# Nanobody substitutions against an AlpA family transcriptional regulator

A protein surface crowded with charged side chains poses a chemical problem: every polar group that a binder covers loses contact with water and needs a partner in return. The target here, an AlpA family transcriptional regulator from the Burkholderia cepacia complex, mixes many lysines, arginines and glutamates with nonpolar residues. The binder is a 126-residue nanobody with three variable loops, CDR1 to CDR3. All structures and effects come from structure prediction, not measurement, and real binding may differ.

Target sequence: MKMLSSAQVRAKLGGVSKTCLYDYVKRRGFPGPVKLFETRSVWIESEVDAWLEARIAEHRAATAAGEVPFSVKRSQRALAAQHAEA

Starting nanobody: QVQLVESGGGLVQAGDSLRLSCAASGRTLSINAMAWFRQAPGKEREFVAAINRFGSQTYYADSVRGRFTISKDNAKNTVNLRMNSLKSEDTAIYYCAARLLSTYGDPDDENEYAYWGQGTQVTVSS

Predicted complex (target, then binder):
Amino acid sequence: MKMLSSAQVRAKLGGVSKTCLYDYVKRRGFPGPVKLFETRSVWIESEVDAWLEARIAEHRAATAAGEVPFSVKRSQRALAAQHAEA
Amino acid sequence: QVQLVESGGGLVQAGDSLRLSCAASGRTLSINAMAWFRQAPGKEREFVAAINRFGSQTYYADSVRGRFTISKDNAKNTVNLRMNSLKSEDTAIYYCAARLLSTYGDPDDENEYAYWGQGTQVTVSS
Repeated sequence: MKMLSSAQVRAKLGGVSKTCLYDYVKRRGFPGPVKLFETRSVWIESEVDAWLEARIAEHRAATAAGEVPFSVKRSQRALAAQHAEA
Repeated sequence: QVQLVESGGGLVQAGDSLRLSCAASGRTLSINAMAWFRQAPGKEREFVAAINRFGSQTYYADSVRGRFTISKDNAKNTVNLRMNSLKSEDTAIYYCAARLLSTYGDPDDENEYAYWGQGTQVTVSS
């Protein structure tokens, strides 16, 4: 099991702010951190990857069904990191 | 394409504990959070508790904080609500709800939940 720091998670999401990361936790179902110490939060990499894979799968399912992929914009911005700014 | 089935409701005395369960089936990988809402007769449906798909974040209404505990069995796609120190004011139909990865919103906003169970009655007598 691999743990990610906040900085590593944010980099994996394309350089989002810490505020944006915690917004994803609250409003997008992104996995919450595990506290190692009072001030040290880490993320489980497999959970982060599972969340990303689920959003990719949802996008692919919507595209195959001909649906409007409005949720894809936000997910793909997080995955690609090119548009993921707070 | 997600089905939610609640269980565990019933008649109990004030001060008792009760455990509700909600089993999710179907396209469960698309769920990003599950929640409990409740509706008492003549009142609007209100938020009770929510939990994300990983079980790592929980949210509670102020009226139940410290008395109710939401938990998730990830292996079974089952969410539980353990209700302790029940009061007559907790009498309501309790609904399980699920929100999808496509949504963006606060965990207590009922409009963000796409799938709903049929509800289970909880009655607390004094």

Numbering runs sequentially along each chain rather than following an antibody scheme. All substitutions are in the nanobody, and target residues are marked as such. Each round modifies the best design so far, called the reference, and is compared with it.

## CDR2 and the target's loop

Round 1 applies N52→H + Q57→N + E112→Y to the starting nanobody, and the result is expected to be a much stronger binder. The start has no reliable placement on the target, whereas this variant settles into one. In CDR2, H52 hydrogen-bonds to the backbone of target V25 and F30 and rests against target V25 and G29, while N57 bonds to the backbone of target G32. Y112 in CDR3 makes no lasting contact. Polar side chains that satisfy exposed backbone plausibly anchor the nanobody, although no substitution is tested alone. All three enter the reference.

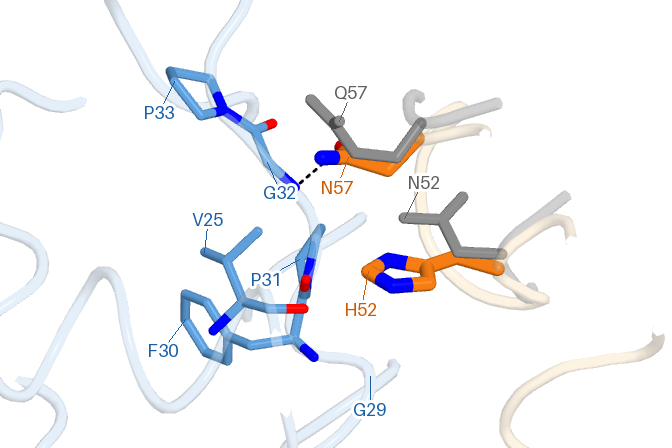
N52→H and Q57→N near target V25 and G29 to P33, with old side chains in gray, new ones in orange and target residues in blue. In every panel, a dashed line is a polar contact in that particular model; the text follows the consensus of the predictions, so the two can differ.

Round 2, N57→P + L101→I, gives a much weaker predicted binder. No dependable pose remains. Proline lacks the amide with which N57 reaches the target's backbone. In CDR3, L101 lies against target A54 and E58 and bonds through its backbone to target R55, a fit that isoleucine's earlier branching may disturb.

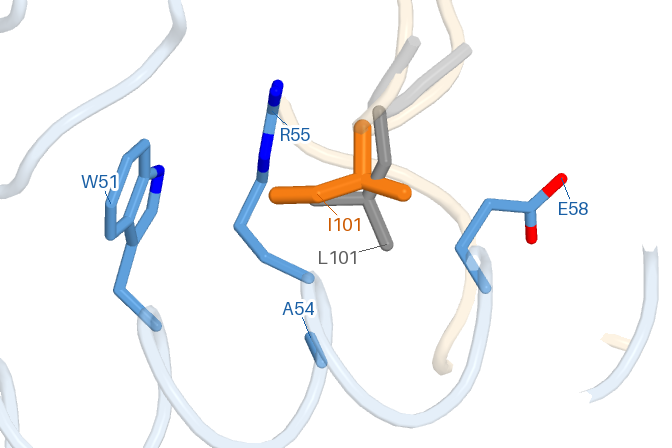
L101→I beside target W51, A54, R55 and E58.

With N32→Y + T103→R + Y112→H in round 3, the nanobody is expected to bind far more weakly. Its placement becomes uncertain. In the reference, N32 of CDR1 bonds to the backbone of target R28 and lies on target G29, where a tyrosine may be too large. T103 grazes target R27 and R28, so an arginine there could be repelled. Position 112 has no steady contact to lose.

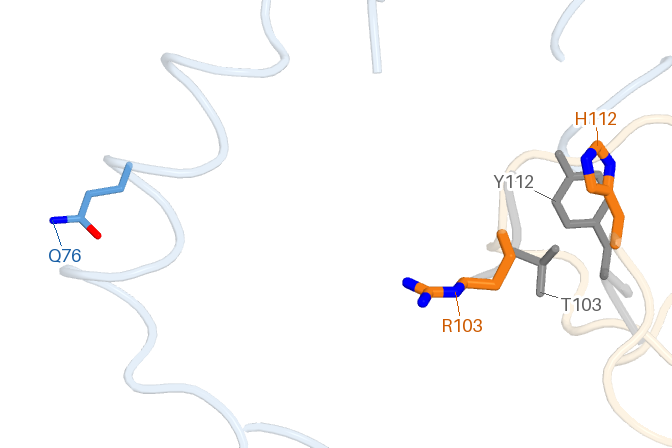
T103→R and Y112→H, with target Q76.

Round 4 tests N57→L + P107→D, and predicted binding is again much weaker. The model cannot place this variant with confidence. Leucine is about the size of asparagine but cannot make its hydrogen bond to target G32. In CDR3, aspartate removes the proline ring that rests on target K26, and the opportunity to pair with that lysine evidently does not rescue the design.

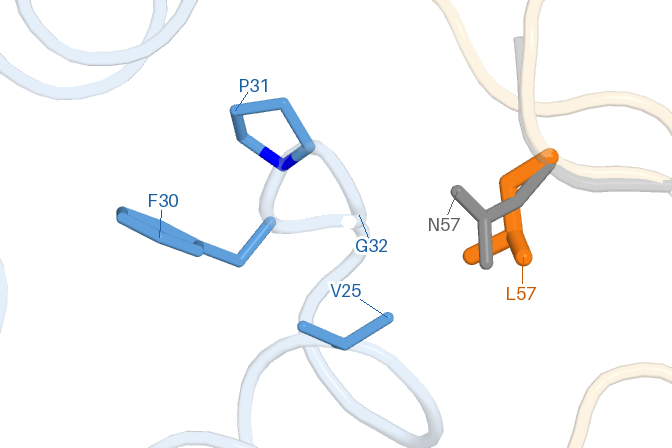
N57→L, laid onto the reference pose, near target V25, F30, P31 and G32.

## CDR3 and the target's basic residues

Round 5 makes R99→K + T103→V in CDR3 and yields a design expected to be a stronger binder. R99 only skims target K26 to G29, whereas K99 donates a hydrogen bond to the backbone of target R27. Lysine keeps the positive charge, and its smaller tip may reach the carbonyl more easily. V103, like the threonine before it, is in light contact with target R27. The new bond is the likelier explanation, and both substitutions are carried forward.

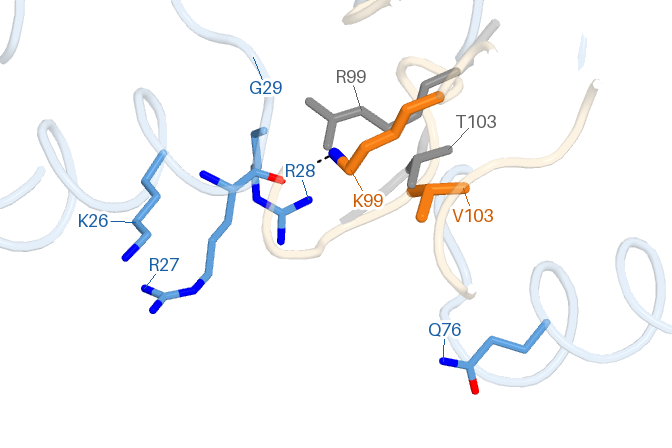
R99→K and T103→V near target K26 to G29 and Q76.

In round 6, L29→A + S102→T + Y113→L produces a far weaker predicted binder. L29 in CDR1 loses a slight contact with target A54, and Y113 in CDR3 loses one with target H83. Position 102 moves from target F70 to target E58, and the nanobody's D106 comes to rest on target K26. These small changes do not account for so large a drop. L29 or Y113 may instead help to support the nanobody's own loops.

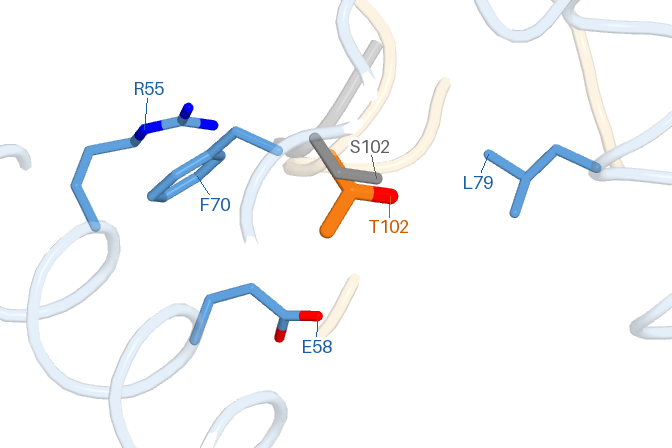
S102→T among target R55, E58, F70 and L79.

The round 7 variant, N32→S + S102→T + P107→V, is expected to bind more strongly. The contacts do not explain why. S32 gives up the bond to the backbone of target R28, T102 only brushes target E58 and F70, and V107 leaves target K26. The old contacts at positions 32 and 107 therefore appear dispensable, and S102→T is unlikely to be the sole cause of the loss in round 6. This variant becomes the reference.

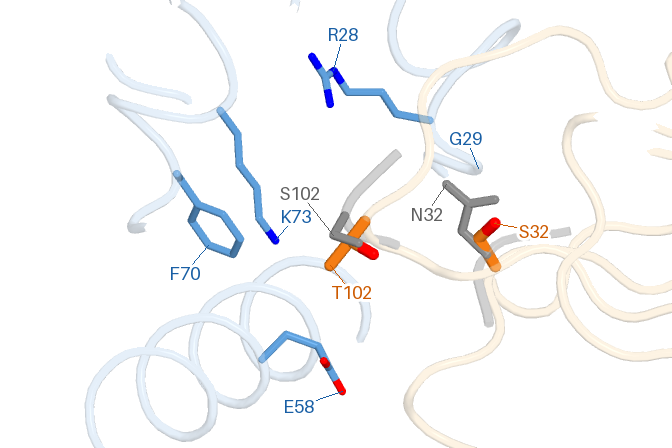
S102→T and N32→S, with target R28, G29, E58, F70 and K73.

## The target's helices and the adjoining backbone

Round 8, R27→L + F54→W + L101→Q, is expected to weaken binding greatly. The variant has no convincing pose. Leucine cannot replace the salt bridge from the nanobody's R27, in CDR1, to target E58. F54 in CDR2 packs against target A50, W51 and A54, and L101 now covers target W51, A54 and R55. A larger ring and a polar amide may both be poor matches for this mostly nonpolar helical face.

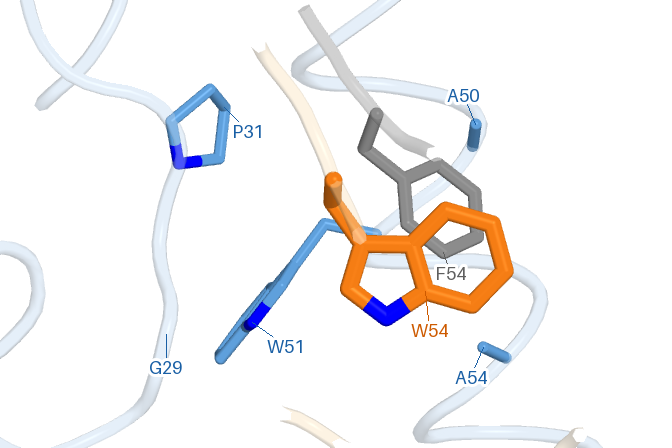
F54→W beside target G29, P31, A50, W51 and A54.

N57→G + Y104→F + G105→R, in round 9, also gives a much weaker predicted binder. Again no placement is reliable. Position 57 loses its bonding side chain. Y104 in CDR3 lies among target D23, R27, R28 and R77 and hydrogen-bonds to the aspartate, which phenylalanine's side chain cannot do. G105 bonds backbone to backbone with target R27, so arginine would add bulk and like charge at close range.

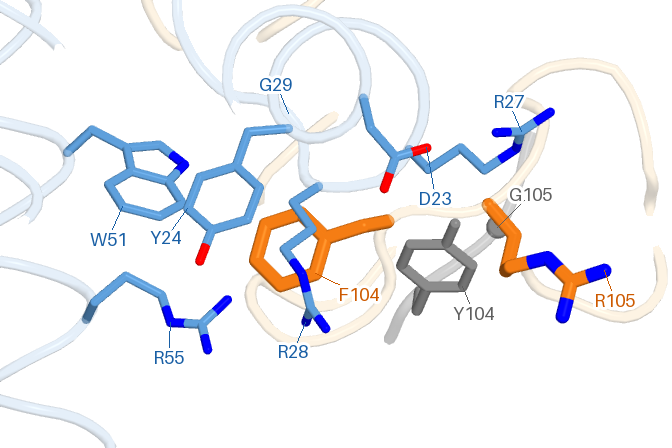
Y104→F and G105→R, laid onto the reference pose, with target D23, Y24, R27, R28, G29, W51 and R55.

A far weaker binder is predicted in round 10, from S32→N + H52→Y + L100→G. N32 regains its bond to the backbone of target R28, but Y52 bonds to the backbone of target K26 instead of target V25 and F30. The nanobody shifts, L101 leaves target W51, and G105 loses its bond to target R27. The longer tyrosine may push the interface out of register. Position 100 has no steady target contact in either form, though glycine could loosen CDR3.

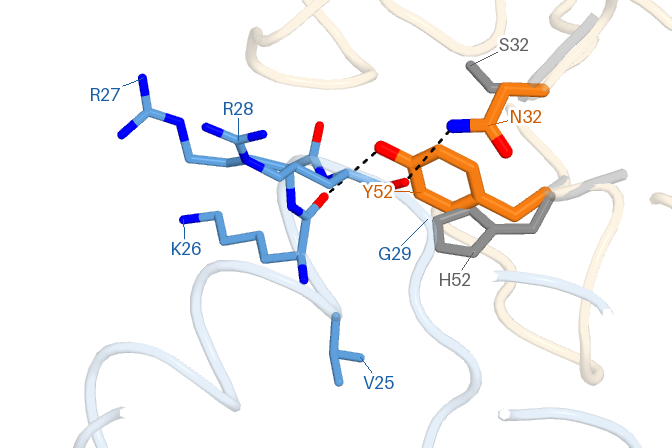
H52→Y and S32→N near target V25 to G29, with the old binder laid onto the new pose.

Round 11 combines H52→K + G55→E + L101→W, and the design is expected to be a much weaker binder. It finds no settled position. A flexible lysine is unlikely to reproduce the backbone bonds and packing of H52. G55 in CDR2 just reaches target P31 and E47, so glutamate may meet a like charge, and tryptophan may overfill the space that L101 occupies.

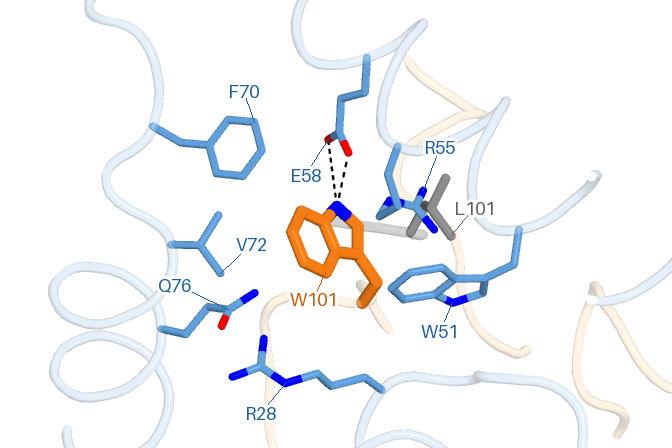
L101→W among target R28, W51, R55, E58, F70, V72 and Q76.

For Y59→T + G105→L in round 12, the prediction is much weaker binding. The pose is no longer well defined. Y59 in CDR2 has only a glancing contact with target V25. Leucine at 105 is uncharged, which suggests that size or backbone shape matters where glycine approaches target R27, although the change at 59 may contribute.

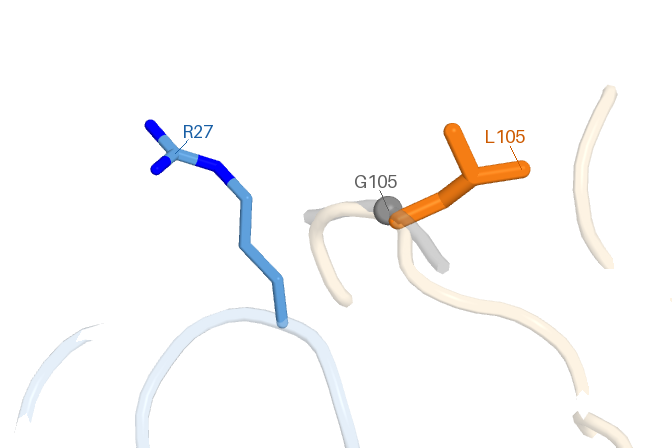
G105→L, laid onto the reference pose, next to target R27.

Round 13 introduces F54→L + Y104→H + D106→I, with a far weaker binder expected. The model offers no trustworthy arrangement. Leucine gives up the flat ring that lies on the target's helix, and the shorter histidine may not reach target D23. Isoleucine removes the salt bridge between the nanobody's D106 and target R27. Any of these could be responsible.

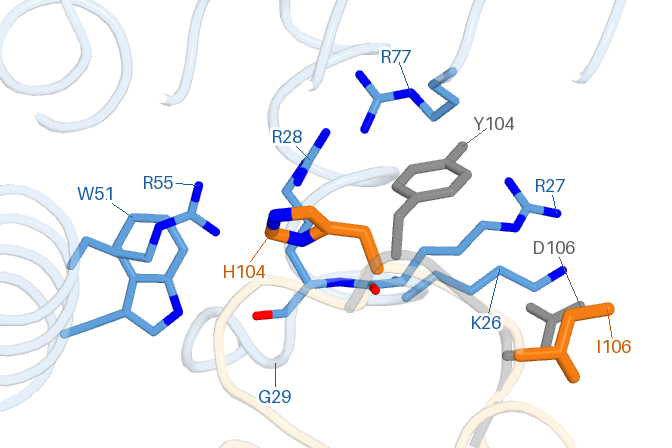
Y104→H and D106→I, laid onto the reference pose, with target K26 to G29, W51, R55 and R77.

## The rim and neighboring positions

The round 14 pair, S32→G + G105→A, is expected to be a weaker binder. G32 keeps only a faint contact with target G29. A105 preserves the backbone bond to target R27, but K99 loses its own bond to that residue, while the nanobody's Y115 gains contact with target H83. Even a methyl group may nudge CDR3, and the milder loss than with leucine or arginine is consistent with limited room at 105.

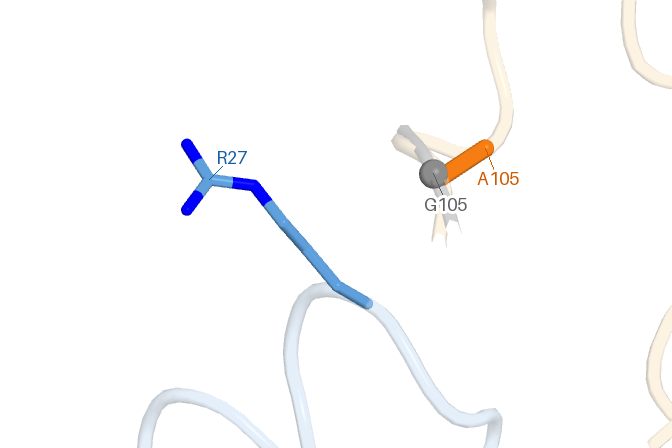
G105→A next to target R27, with the old binder laid onto the new pose.

Round 15, F54→M + Y59→N, leaves the nanobody a much weaker predicted binder. Its pose cannot be assigned reliably. Methionine is nonpolar but may not match the rigid ring of F54 against target A50, W51 and A54. Asparagine also replaces the ring that grazes target V25.

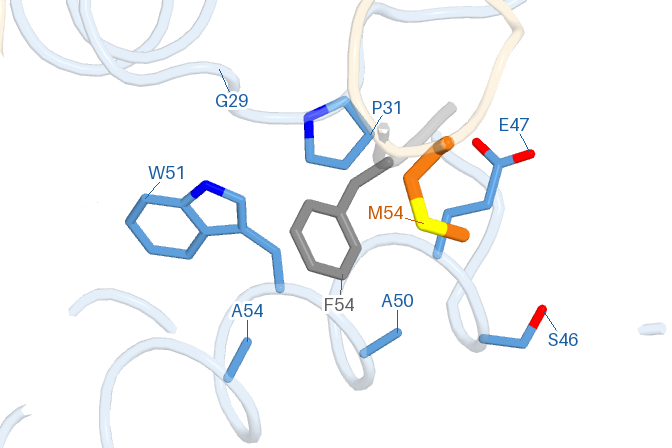
F54→M, laid onto the reference pose, with target G29, P31, S46, E47, A50, W51 and A54.

When round 16 applies Y59→F + K99→L, expected binding is far weaker. F59 retains the light contact with target V25, but L99 cannot bond to the backbone of target R27, and the nanobody moves. The missing lysine amine is the more apparent cause, though the tyrosine hydroxyl is lost as well.

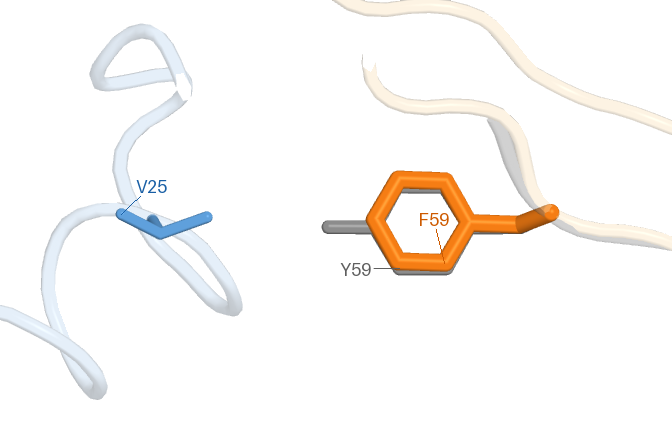
Y59→F near target V25, with the old binder laid onto the new pose.

In round 17, Y59→H + V103→P is predicted to make a much weaker binder. No clear pose survives, which the slight contacts of Y59 with target V25 and V103 with target R27 do not explain. Proline may distort the backbone leading into Y104 and G105, or Y59 may have a structural role.

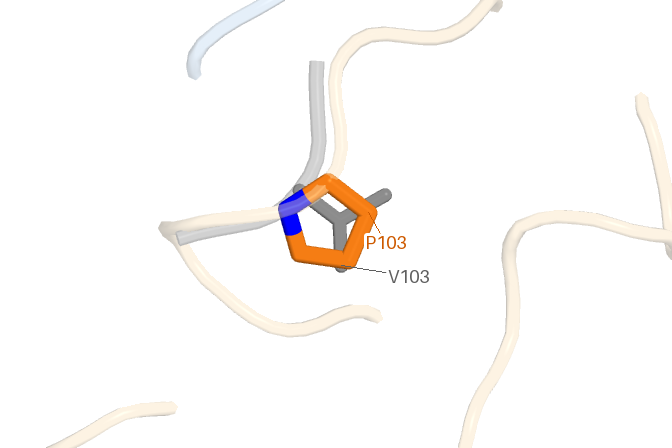
V103→P, laid onto the reference pose, with no target residue close enough to draw.

Round 18 restores three starting residues, S32→N + H52→N + N57→Q, and the variant is expected to bind much more weakly. Like the start, it lacks a reliable placement. N32 is compatible with a defined pose in earlier references, so the CDR2 pair is the likely cause. Asparagine at 52 may be too short, or glutamine at 57 too long, to meet the target's backbone.

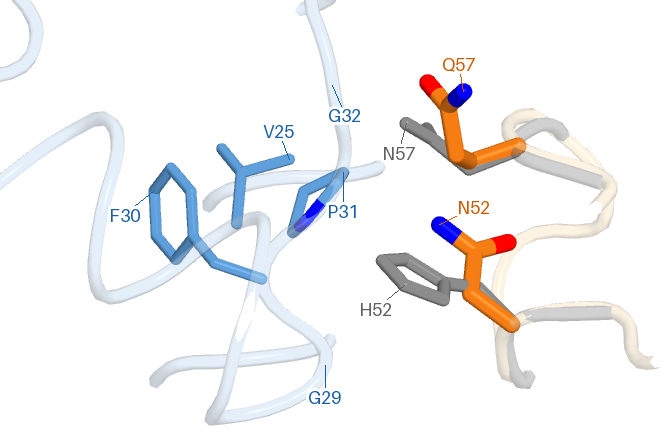
H52→N and N57→Q, laid onto the reference pose, near target V25 and G29 to G32.

Round 19, R27→H + V103→Y, gives a weaker predicted binder. The nanobody's H27 keeps a hydrogen bond to target E58 in place of the salt bridge. Y103 bonds to the backbone of target K73 and S75 and lies against target K73 and R74, and the pose shifts. These added contacts apparently do not offset the lost charge pair or the displacement.

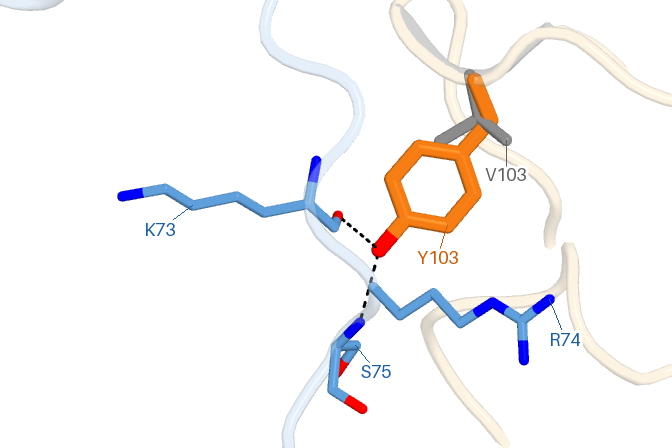
V103→Y beside target K73, R74 and S75, with the old binder laid onto the new pose.

## What the predictions favor

The best design is that of round 7, which carries N32→S + N52→H + Q57→N + R99→K + S102→T + T103→V + P107→V + E112→Y. Its interface is predicted with confidence, and it is expected to be a much stronger binder than the start.

Final nanobody: QVQLVESGGGLVQAGDSLRLSCAASGRTLSISAMAWFRQAPGKEREFVAAIHRFGSNTYYADSVRGRFTISKDNAKNTVNLRMNSLKSEDTAIYYCAAKLLTVYGDVDDENYYAYWGQGTQVTVSS

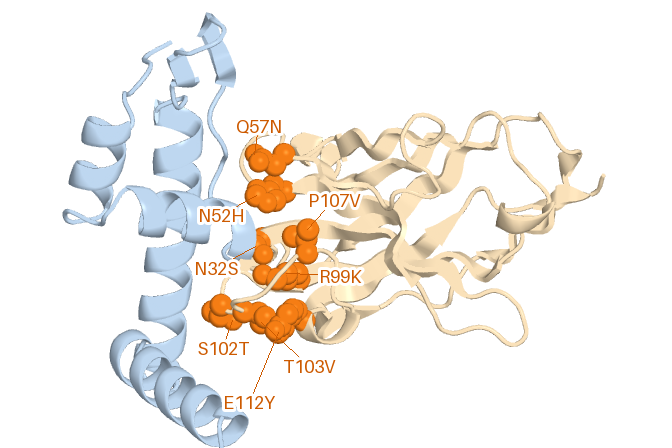
The final complex, with the target in pale blue, the nanobody in pale orange and the side chains that differ from the start as orange spheres.

The predictions favor polar side chains of the right reach against the target's exposed backbone: H52 for target V25 and F30, N57 for target G32, and K99 for target R27. On the helical face around target W51 and A54, they favor a phenyl ring at 54 and leucine at 101, with arginine at nanobody position 27 pairing with target E58. Around target D23 and R27, they favor tyrosine at 104, glycine at 105 and an acidic residue at 106.

Because substitutions always come in groups, each preference is an inference. The changes to avoid are bulk at 105, reshaped side chains at 52, 54 or 101, and the removal of a hydrogen-bonding or charged partner from the positions above. Y59 is also best kept, since every variant that replaces it is predicted to bind far more weakly. New contacts at the rim appear to be worth little if they move the nanobody from this pose.